A nanobody against a glycosyltransferase family 2 protein

The surface covered by this nanobody comprised a helix, a neighboring strand, and the loop and helix beyond it. It belonged to a glycosyltransferase family 2 protein from Enterobacterales, possibly one domain of it. Every structure and binding verdict here came from computation, and none from experiment.

Target sequence: MDELKYPLVSIIMPAYNSQYTIKDTIQSVLKQTYPNWELLITDDLSSDSTPKIIKKFAAQDPRIKLYSNPLNSGASVSRNNSLKNANGEFIA

Starting nanobody: QVQLVQSGGGLVQAGGSLRLSCAASVRDYSLLYMGWYRQAPGKQRELVADINSRGSTDYADSGKGRFTISRDNAKNTVYLQMNRLKPEDTAVYYCHALPLSSSGQDAWGQGTQVTVSS

Here is the predicted structure of the unmutated complex.
Amino acid sequence: MDELKYPLVSIIMPAYNSQYTIKDTIQSVLKQTYPNWELLITDDLSSDSTPKIIKKFAAQDPRIKLYSNPLNSGASVSRNNSLKNANGEFIA
Amino acid sequence: QVQLVQSGGGLVQAGGSLRLSCAASVRDYSLLYMGWYRQAPGKQRELVADINSRGSTDYADSGKGRFTISRDNAKNTVYLQMNRLKPEDTAVYYCHALPLSSSGQDAWGQGTQVTVSS
């Protein structure tokens, strides 16, 4: 990807017990016409189908990067953990 | 960053068996999930089986009853035993791991070809 033409955008996504919504949220990112993004999803040890759904998307698109919290820590910590792993010039 | 090295795979006649192995190199954290995915030509990569750190397993319907996933937590290695193989099982098989760490990105193995001849 030509970083001079399309700077990398890091999209920060906390996830916790979101099995009914996470698919639509990820699909909204996949629909972007801007080509140079990474999607950093931190799962906060979900107990529902959330990790299974995220892993399916990560298997299909290498721009989707998955992390897990070692302890259930809440959305702010999950968002901060995604942010610390971001490589983009812009954060969304 | 987790690095995954796969072994096993190859050509086998229908009805045969293969065992896939995948070793993870990690130092500072355990692995929450390890698993196997496959991608046939022209198809999307799909789950075959995964196993969490406590031994709980999830199998895709296509291999249920024929495939068995297991892991050795001391060696950070996951295995897929594939029995009664069918031509439809022909695909590149990929190992996947998700660390139990907020700084460890999920990782994929290099892929190994499994070809089942009729």

Numbering ran sequentially along each chain, rather than by an antibody scheme. The nanobody's framework and CDR2 faced the target helix from Pro51 to Gln60, while CDR3 followed the strand from Lys65 to Ser68 and reached Asn81 and Asn85. All changes were to the nanobody, and each variant was compared with the baseline, the best design up to that point.

The first variant, Tyr33Gln, Gly104Met and Gln105Ile, ranked far lower than the start. In CDR1, Tyr33 had packed on the target's Pro51, and in CDR3, Gln105 had rested on target Lys65 and Tyr67. No reliable pose emerged, leaving the blame undivided.

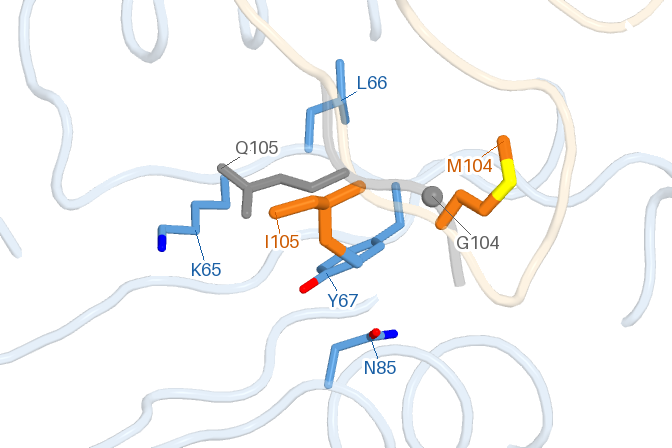
Gln105Ile and Gly104Met near target Lys65, Leu66 and Tyr67, with old side chains gray, new ones orange and target residues blue. These views use one predicted model apiece and draw its polar contacts as dashes; the discussion ignores those that don't recur across predictions.

Asp50Gln, Ser101Tyr and Ser102Gln together were predicted to impair binding severely. Asp50 in CDR2 had formed a salt bridge with the target's Lys55, which neutral glutamine could not reproduce. Both serines had made backbone hydrogen bonds with target Ser68. The variant's placement was too uncertain to show what survived.

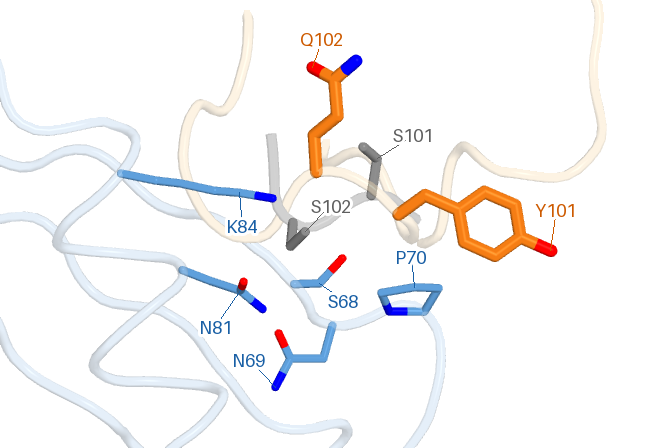
Ser102Gln and Ser101Tyr, laid onto the earlier pose, near target Ser68, Pro70 and Asn81.

Leu32Asp, Leu100Ile and Ser102His were predicted to be highly damaging. Leu100 had packed on the target's Pro70, and Ser102 had hydrogen-bonded to target Lys84. Altered branching or a bulky ring might have disturbed these contacts, but there was no trustworthy pose to check.

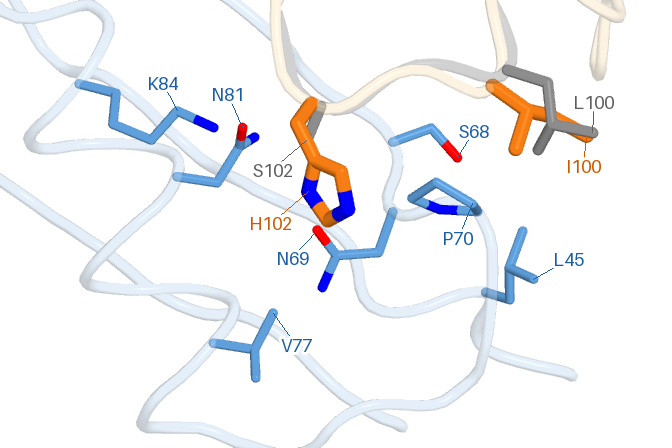
Ser102His and Leu100Ile near target Pro70, Asn81 and Lys84.

With Leu98Val, Pro99Asn and Gln105Asp, the nanobody was predicted to bind much worse, and its position became uncertain. Leu98 had lain across the target's Leu66, Tyr67 and Ser68. Valine offered less reach, and losing proline probably loosened CDR3, though neither effect was isolated.

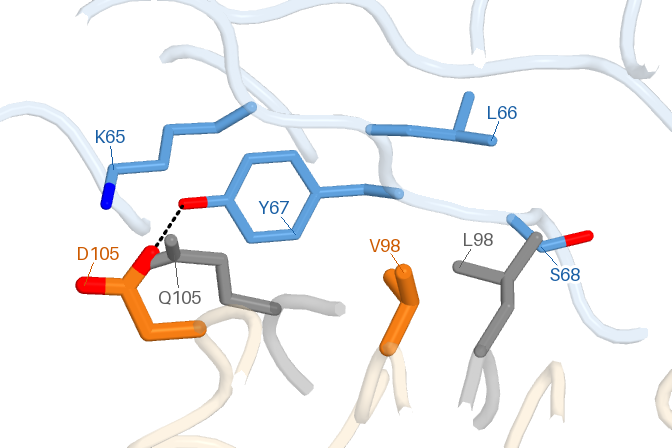
Leu98Val and Gln105Asp along target Lys65 to Ser68.

Asp50Glu, Leu98Tyr and Ser101Asn were predicted to destabilize the complex greatly. Glutamate kept the charge that had paired with the target's Lys55 but lengthened the side chain, while tyrosine added bulk against the strand. No dependable pose distinguished these possible causes.

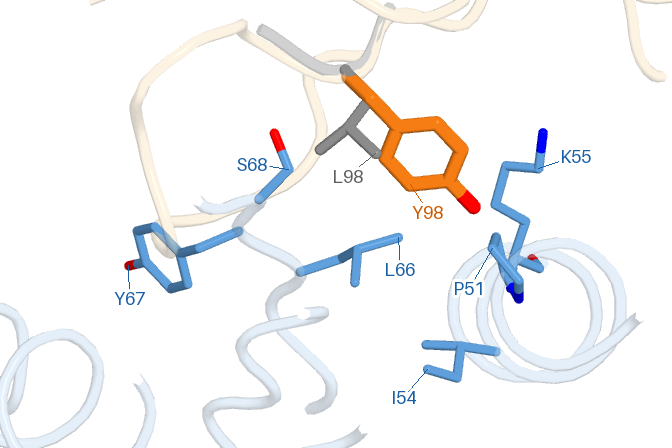
Leu98Tyr, laid onto the earlier pose, near target Lys55, Leu66 and Tyr67.

Gly104Pro alone ranked far lower. The glycine had only grazed the target's Leu66 and Tyr67, so there was little direct contact to lose, yet the nanobody could no longer be placed reliably. Proline's ring restricts the backbone and may have prevented CDR3 from following the strand.

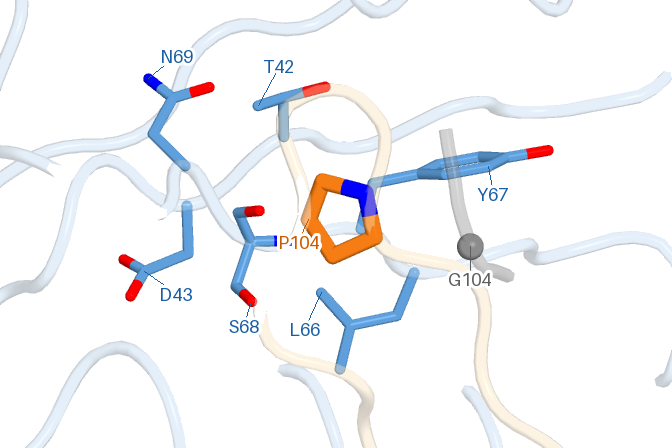
Gly104Pro, laid onto the earlier pose, beside target Leu66 and Tyr67.

Pro99Arg, Ser103Val and Gln105Ile were predicted to impair binding heavily, with no clear pose. Pro99 had made a backbone hydrogen bond to the target's Ser68, whereas Ser103 had been peripheral. Isoleucine at 105 had now appeared in two poor variants, but never alone.

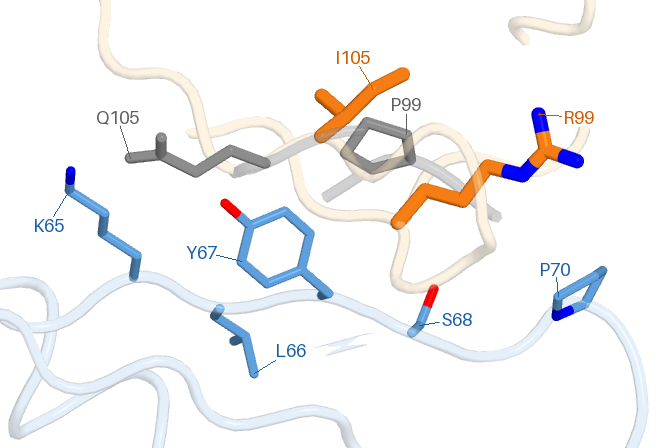
Gln105Ile and Pro99Arg, laid onto the earlier pose, near target Lys65, Tyr67 and Ser68.

Leu32Glu, in CDR1, was predicted to improve binding and became the baseline. Leucine had brushed the target's Leu45 and Ser68, and glutamate brushed only Ser68. Nanobody Pro99 and Ser102 also lost their backbone hydrogen bonds to Ser68, so the contacts did not explain the gain.

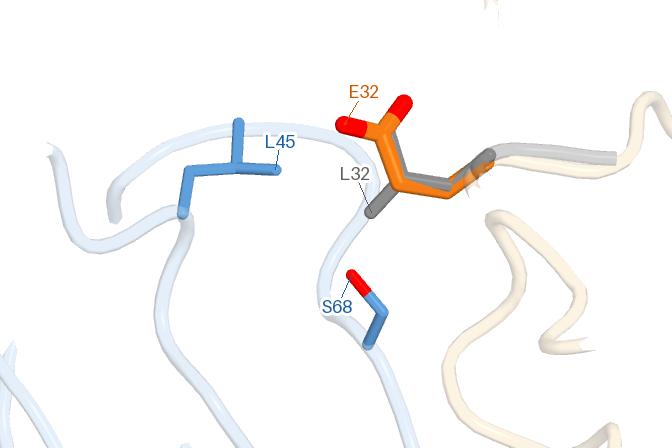
Leu32Glu near target Leu45 and Ser68.

Asp50Gly, Asp58Glu and Ser103Lys ranked far below this new baseline. The two aspartates had formed salt bridges with the target's Lys55 and Lys52, respectively. Glycine removed one carboxylate and glutamate extended the other, plausibly upsetting the pairing, although the resulting pose was unreliable.

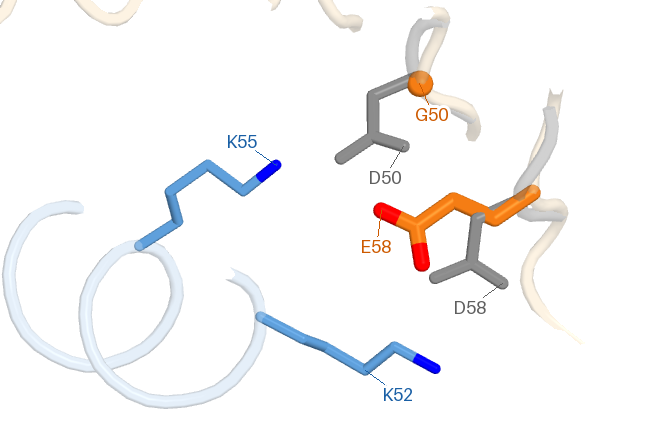
Asp58Glu and Asp50Gly, laid onto the earlier pose, with target Lys52 and Lys55.

Leu100His, Ser101Thr and Ser103Gln were predicted to be very damaging. A polar ring replaced the leucine on the target's Pro70, and a branched side chain arrived where the backbone had bonded to target Ser68. Without a credible pose, their separate effects remained unknown.

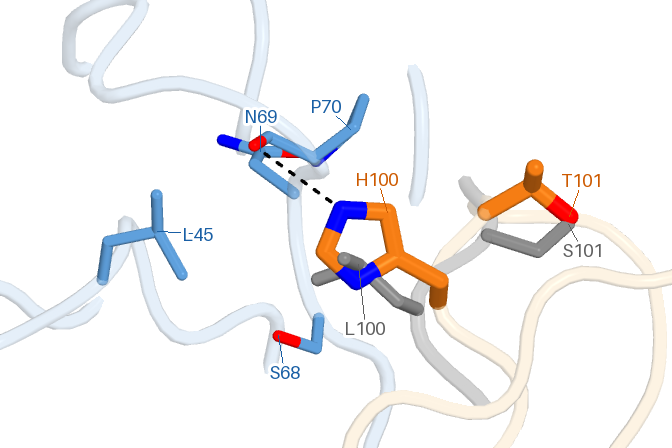
Leu100His and Ser101Thr near target Ser68 and Pro70.

Glu32Tyr, Leu100Lys and Asp106Phe were predicted to destabilize the complex sharply, leaving its arrangement unresolved. Asp106 had gripped the target's Leu66 through packing and through backbone and side-chain hydrogen bonds. Phenylalanine could not supply the side-chain bond, and lysine brought charge to the nonpolar contact with target Pro70.

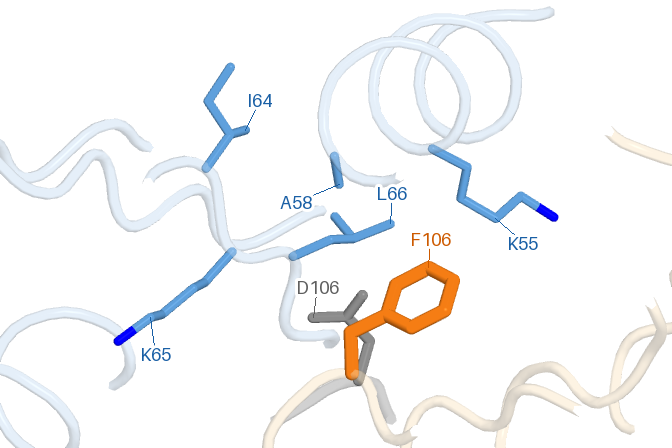
Asp106Phe near target Lys65 and Leu66.

Ser102Thr was predicted to bind far worse. Threonine kept serine's packing on the target's Asn81 and its hydrogen bonds to Lys84 and Asn85, and even added packing on Pro70. Far away, nanobody Gln44 lost its hydrogen bond to target Gln60, but the contacts hardly accounted for so large a drop.

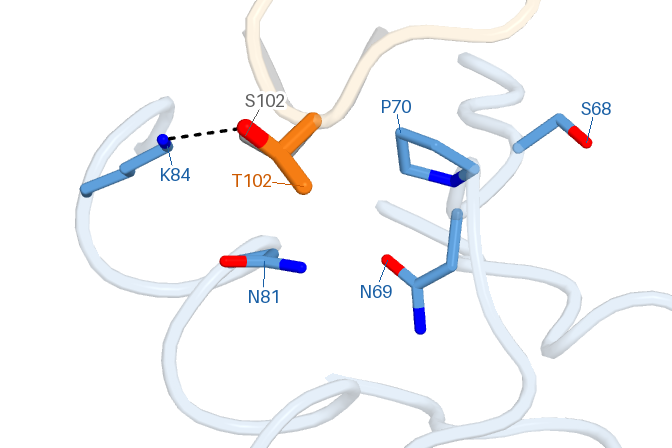
Ser102Thr near target Pro70, Asn81 and Lys84.

Leu98Trp, Pro99Ala and Ser101Asn ranked much lower and produced no convincing pose. Tryptophan may have been too large for leucine's place on target Leu66 to Ser68. Still, like valine and tyrosine before it, it was tested only alongside other changes.

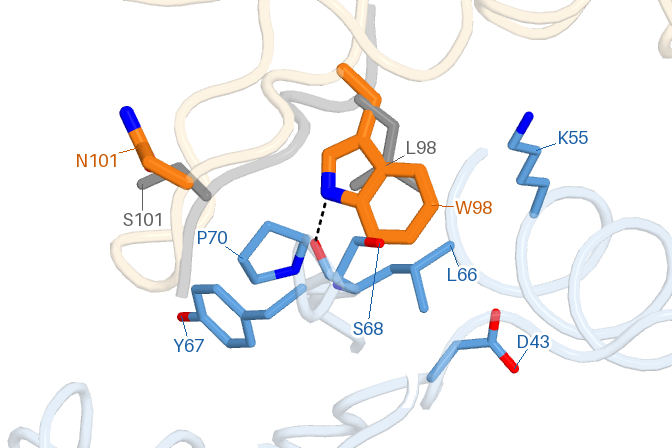
Leu98Trp and Ser101Asn near target Leu66, Tyr67 and Ser68.

On its own, Pro99Asp was predicted to impair binding drastically. In this baseline the proline had only skimmed the target's Ser68, yet replacing it left the pose uncertain. Its rigidity may have held CDR3 in shape, which would fit the poor showing of every variant that removed it.

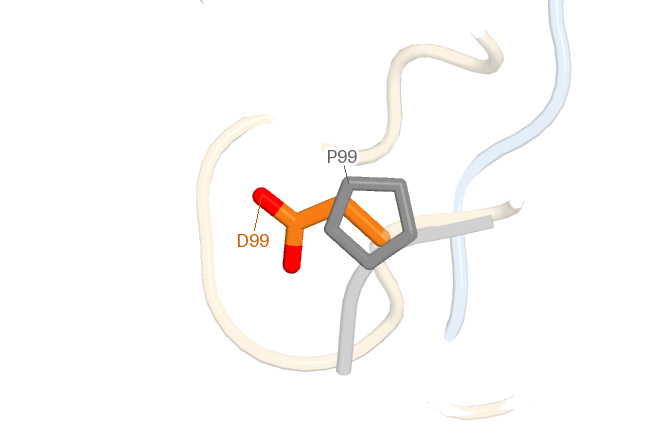
Pro99Asp, laid onto the earlier pose, with no target residue close enough to draw.

His96Glu was predicted to be severely damaging. Histidine, at the base of CDR3, had packed on the target's Lys55. An acid might seem a natural partner for lysine, but no reliable pose formed. Perhaps the ring's packing mattered more, since nanobody Asp50 already supplied a countercharge.

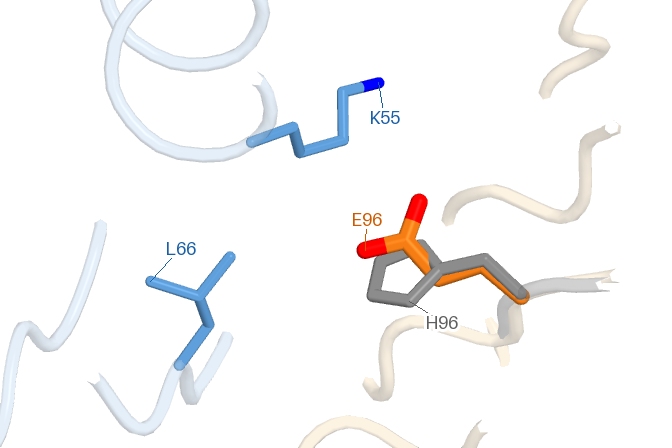
His96Glu, laid onto the earlier pose, beside target Lys55 and Leu66.

Leu31Ile, Ser102Arg and Gly104Leu were predicted to stabilize the complex, and all three entered the baseline. Arginine gave up serine's hydrogen bond to the target's Lys84 but kept the contacts with Asn81 and Asn85. It added packing on Asn69 and Pro70, a hydrogen bond to Ser73 and a backbone bond to Asn81. Nanobody Ile31 made no lasting contact, and Leu104 only grazed the strand. Arginine's long reach was therefore the likeliest explanation, though it was never tested alone.

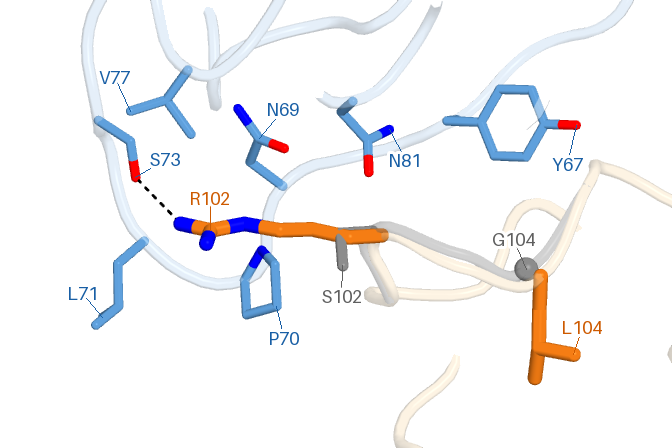
Ser102Arg and Gly104Leu near target Tyr67, Asn69, Pro70, Ser73 and Asn81.

Ser53Asp, in CDR2, ranked far lower. Neither serine nor aspartate held a persistent contact with the target, but the nanobody shifted position. The added charge may have acted indirectly, and no local contact explained the loss.

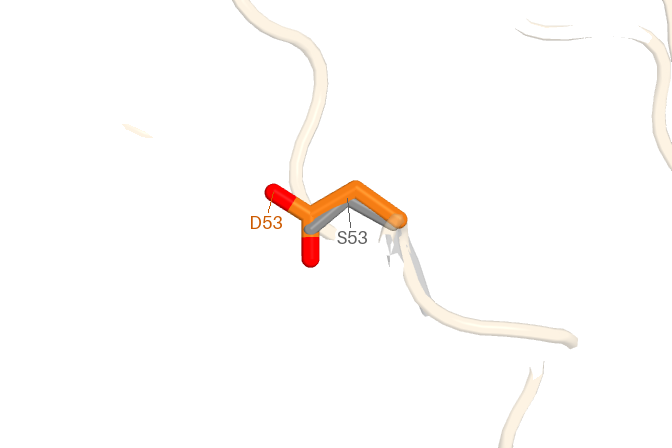
Ser53Asp, with the old nanobody laid onto the new pose and no target residue close enough to draw.

Glu32Leu, Ser53Asp and Ser103Gly were predicted to be advantageous together and formed the next baseline. The restored Leu32 now packed on the target's Leu45, a nonpolar pairing that glutamate had lacked. Gly103 sat lightly against target Tyr67, Asn81 and Asn85, Asp53 still had no steady partner, and nanobody Ser101 lost its backbone bond with target Ser68. Ser53Asp had fared badly alone, and position 32 had earlier gained by losing leucine, so these effects apparently depended on context.

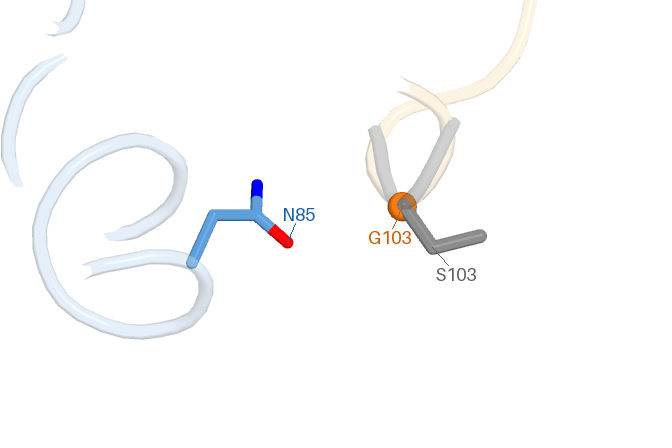
Ser103Gly beside target Asn85.

Ser101Ala was predicted to be tolerated, ranking about level, and the baseline stayed. Both residues only brushed the target's Ser68 and Pro70, suggesting that the hydroxyl contributed little. Nanobody Gly103 gained a backbone hydrogen bond to target Asn81, while Arg102 lost its hold on Asn81 and Asn85.

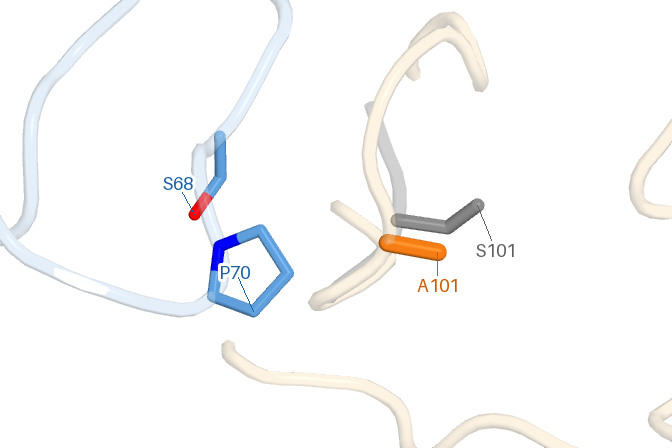
Ser101Ala near target Ser68 and Pro70.

The best design overall thus carried Leu31Ile, Ser53Asp, Ser102Arg, Ser103Gly and Gly104Leu, with position 32 back at leucine. It ranked far higher than the start, and its interface was modelled with confidence.

Final nanobody: QVQLVQSGGGLVQAGGSLRLSCAASVRDYSILYMGWYRQAPGKQRELVADINDRGSTDYADSGKGRFTISRDNAKNTVYLQMNRLKPEDTAVYYCHALPLSRGLQDAWGQGTQVTVSS

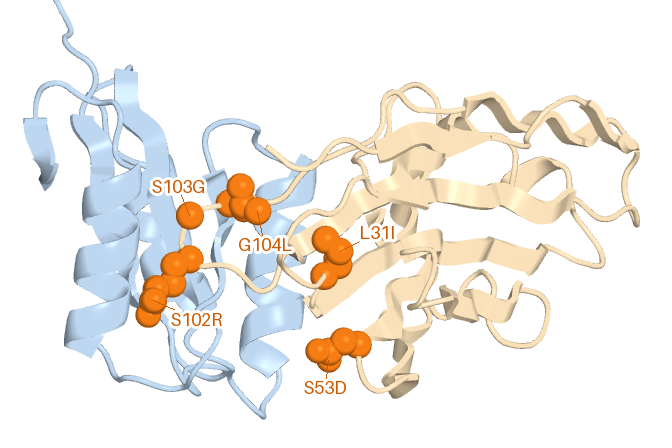
The final complex, with the target pale blue, the nanobody pale orange and side chains that differ from the start as orange spheres.

Along the target's first contact helix, the predictions favored acids at nanobody positions 50 and 58, opposite Lys55 and Lys52, with the rings of His96 and Tyr33 packing on Lys55 and, for Tyr33, Pro51. Framework Tyr37, Arg45 and Trp108 covered target Ala59, and Gln44 met Gln60, though these four were never varied.

Along the strand and loops, the favored design placed Leu98 across target Leu66 to Ser68, Gln105 on Lys65 and Tyr67, and Asp106 where it could hydrogen-bond to the Leu66 backbone. Rigid Pro99 regained its backbone bond to Ser68. Nonpolar Leu32 and Leu100 met target Leu45 and Pro70, and the long Arg102 spanned Asn69, Pro70 and Asn81, its backbone bonding to Asn81 and Asn85. Many of these preferences rested on combined changes and remained tentative.

The clearest things to avoid, each predicted to be damaging alone, were glutamate at 96, aspartate at 99, threonine at 102, proline at 104, and aspartate at 53 without its accompanying changes. Above all, the predictions favored acids facing the helix's lysines and a CDR3 shaped to follow the strand.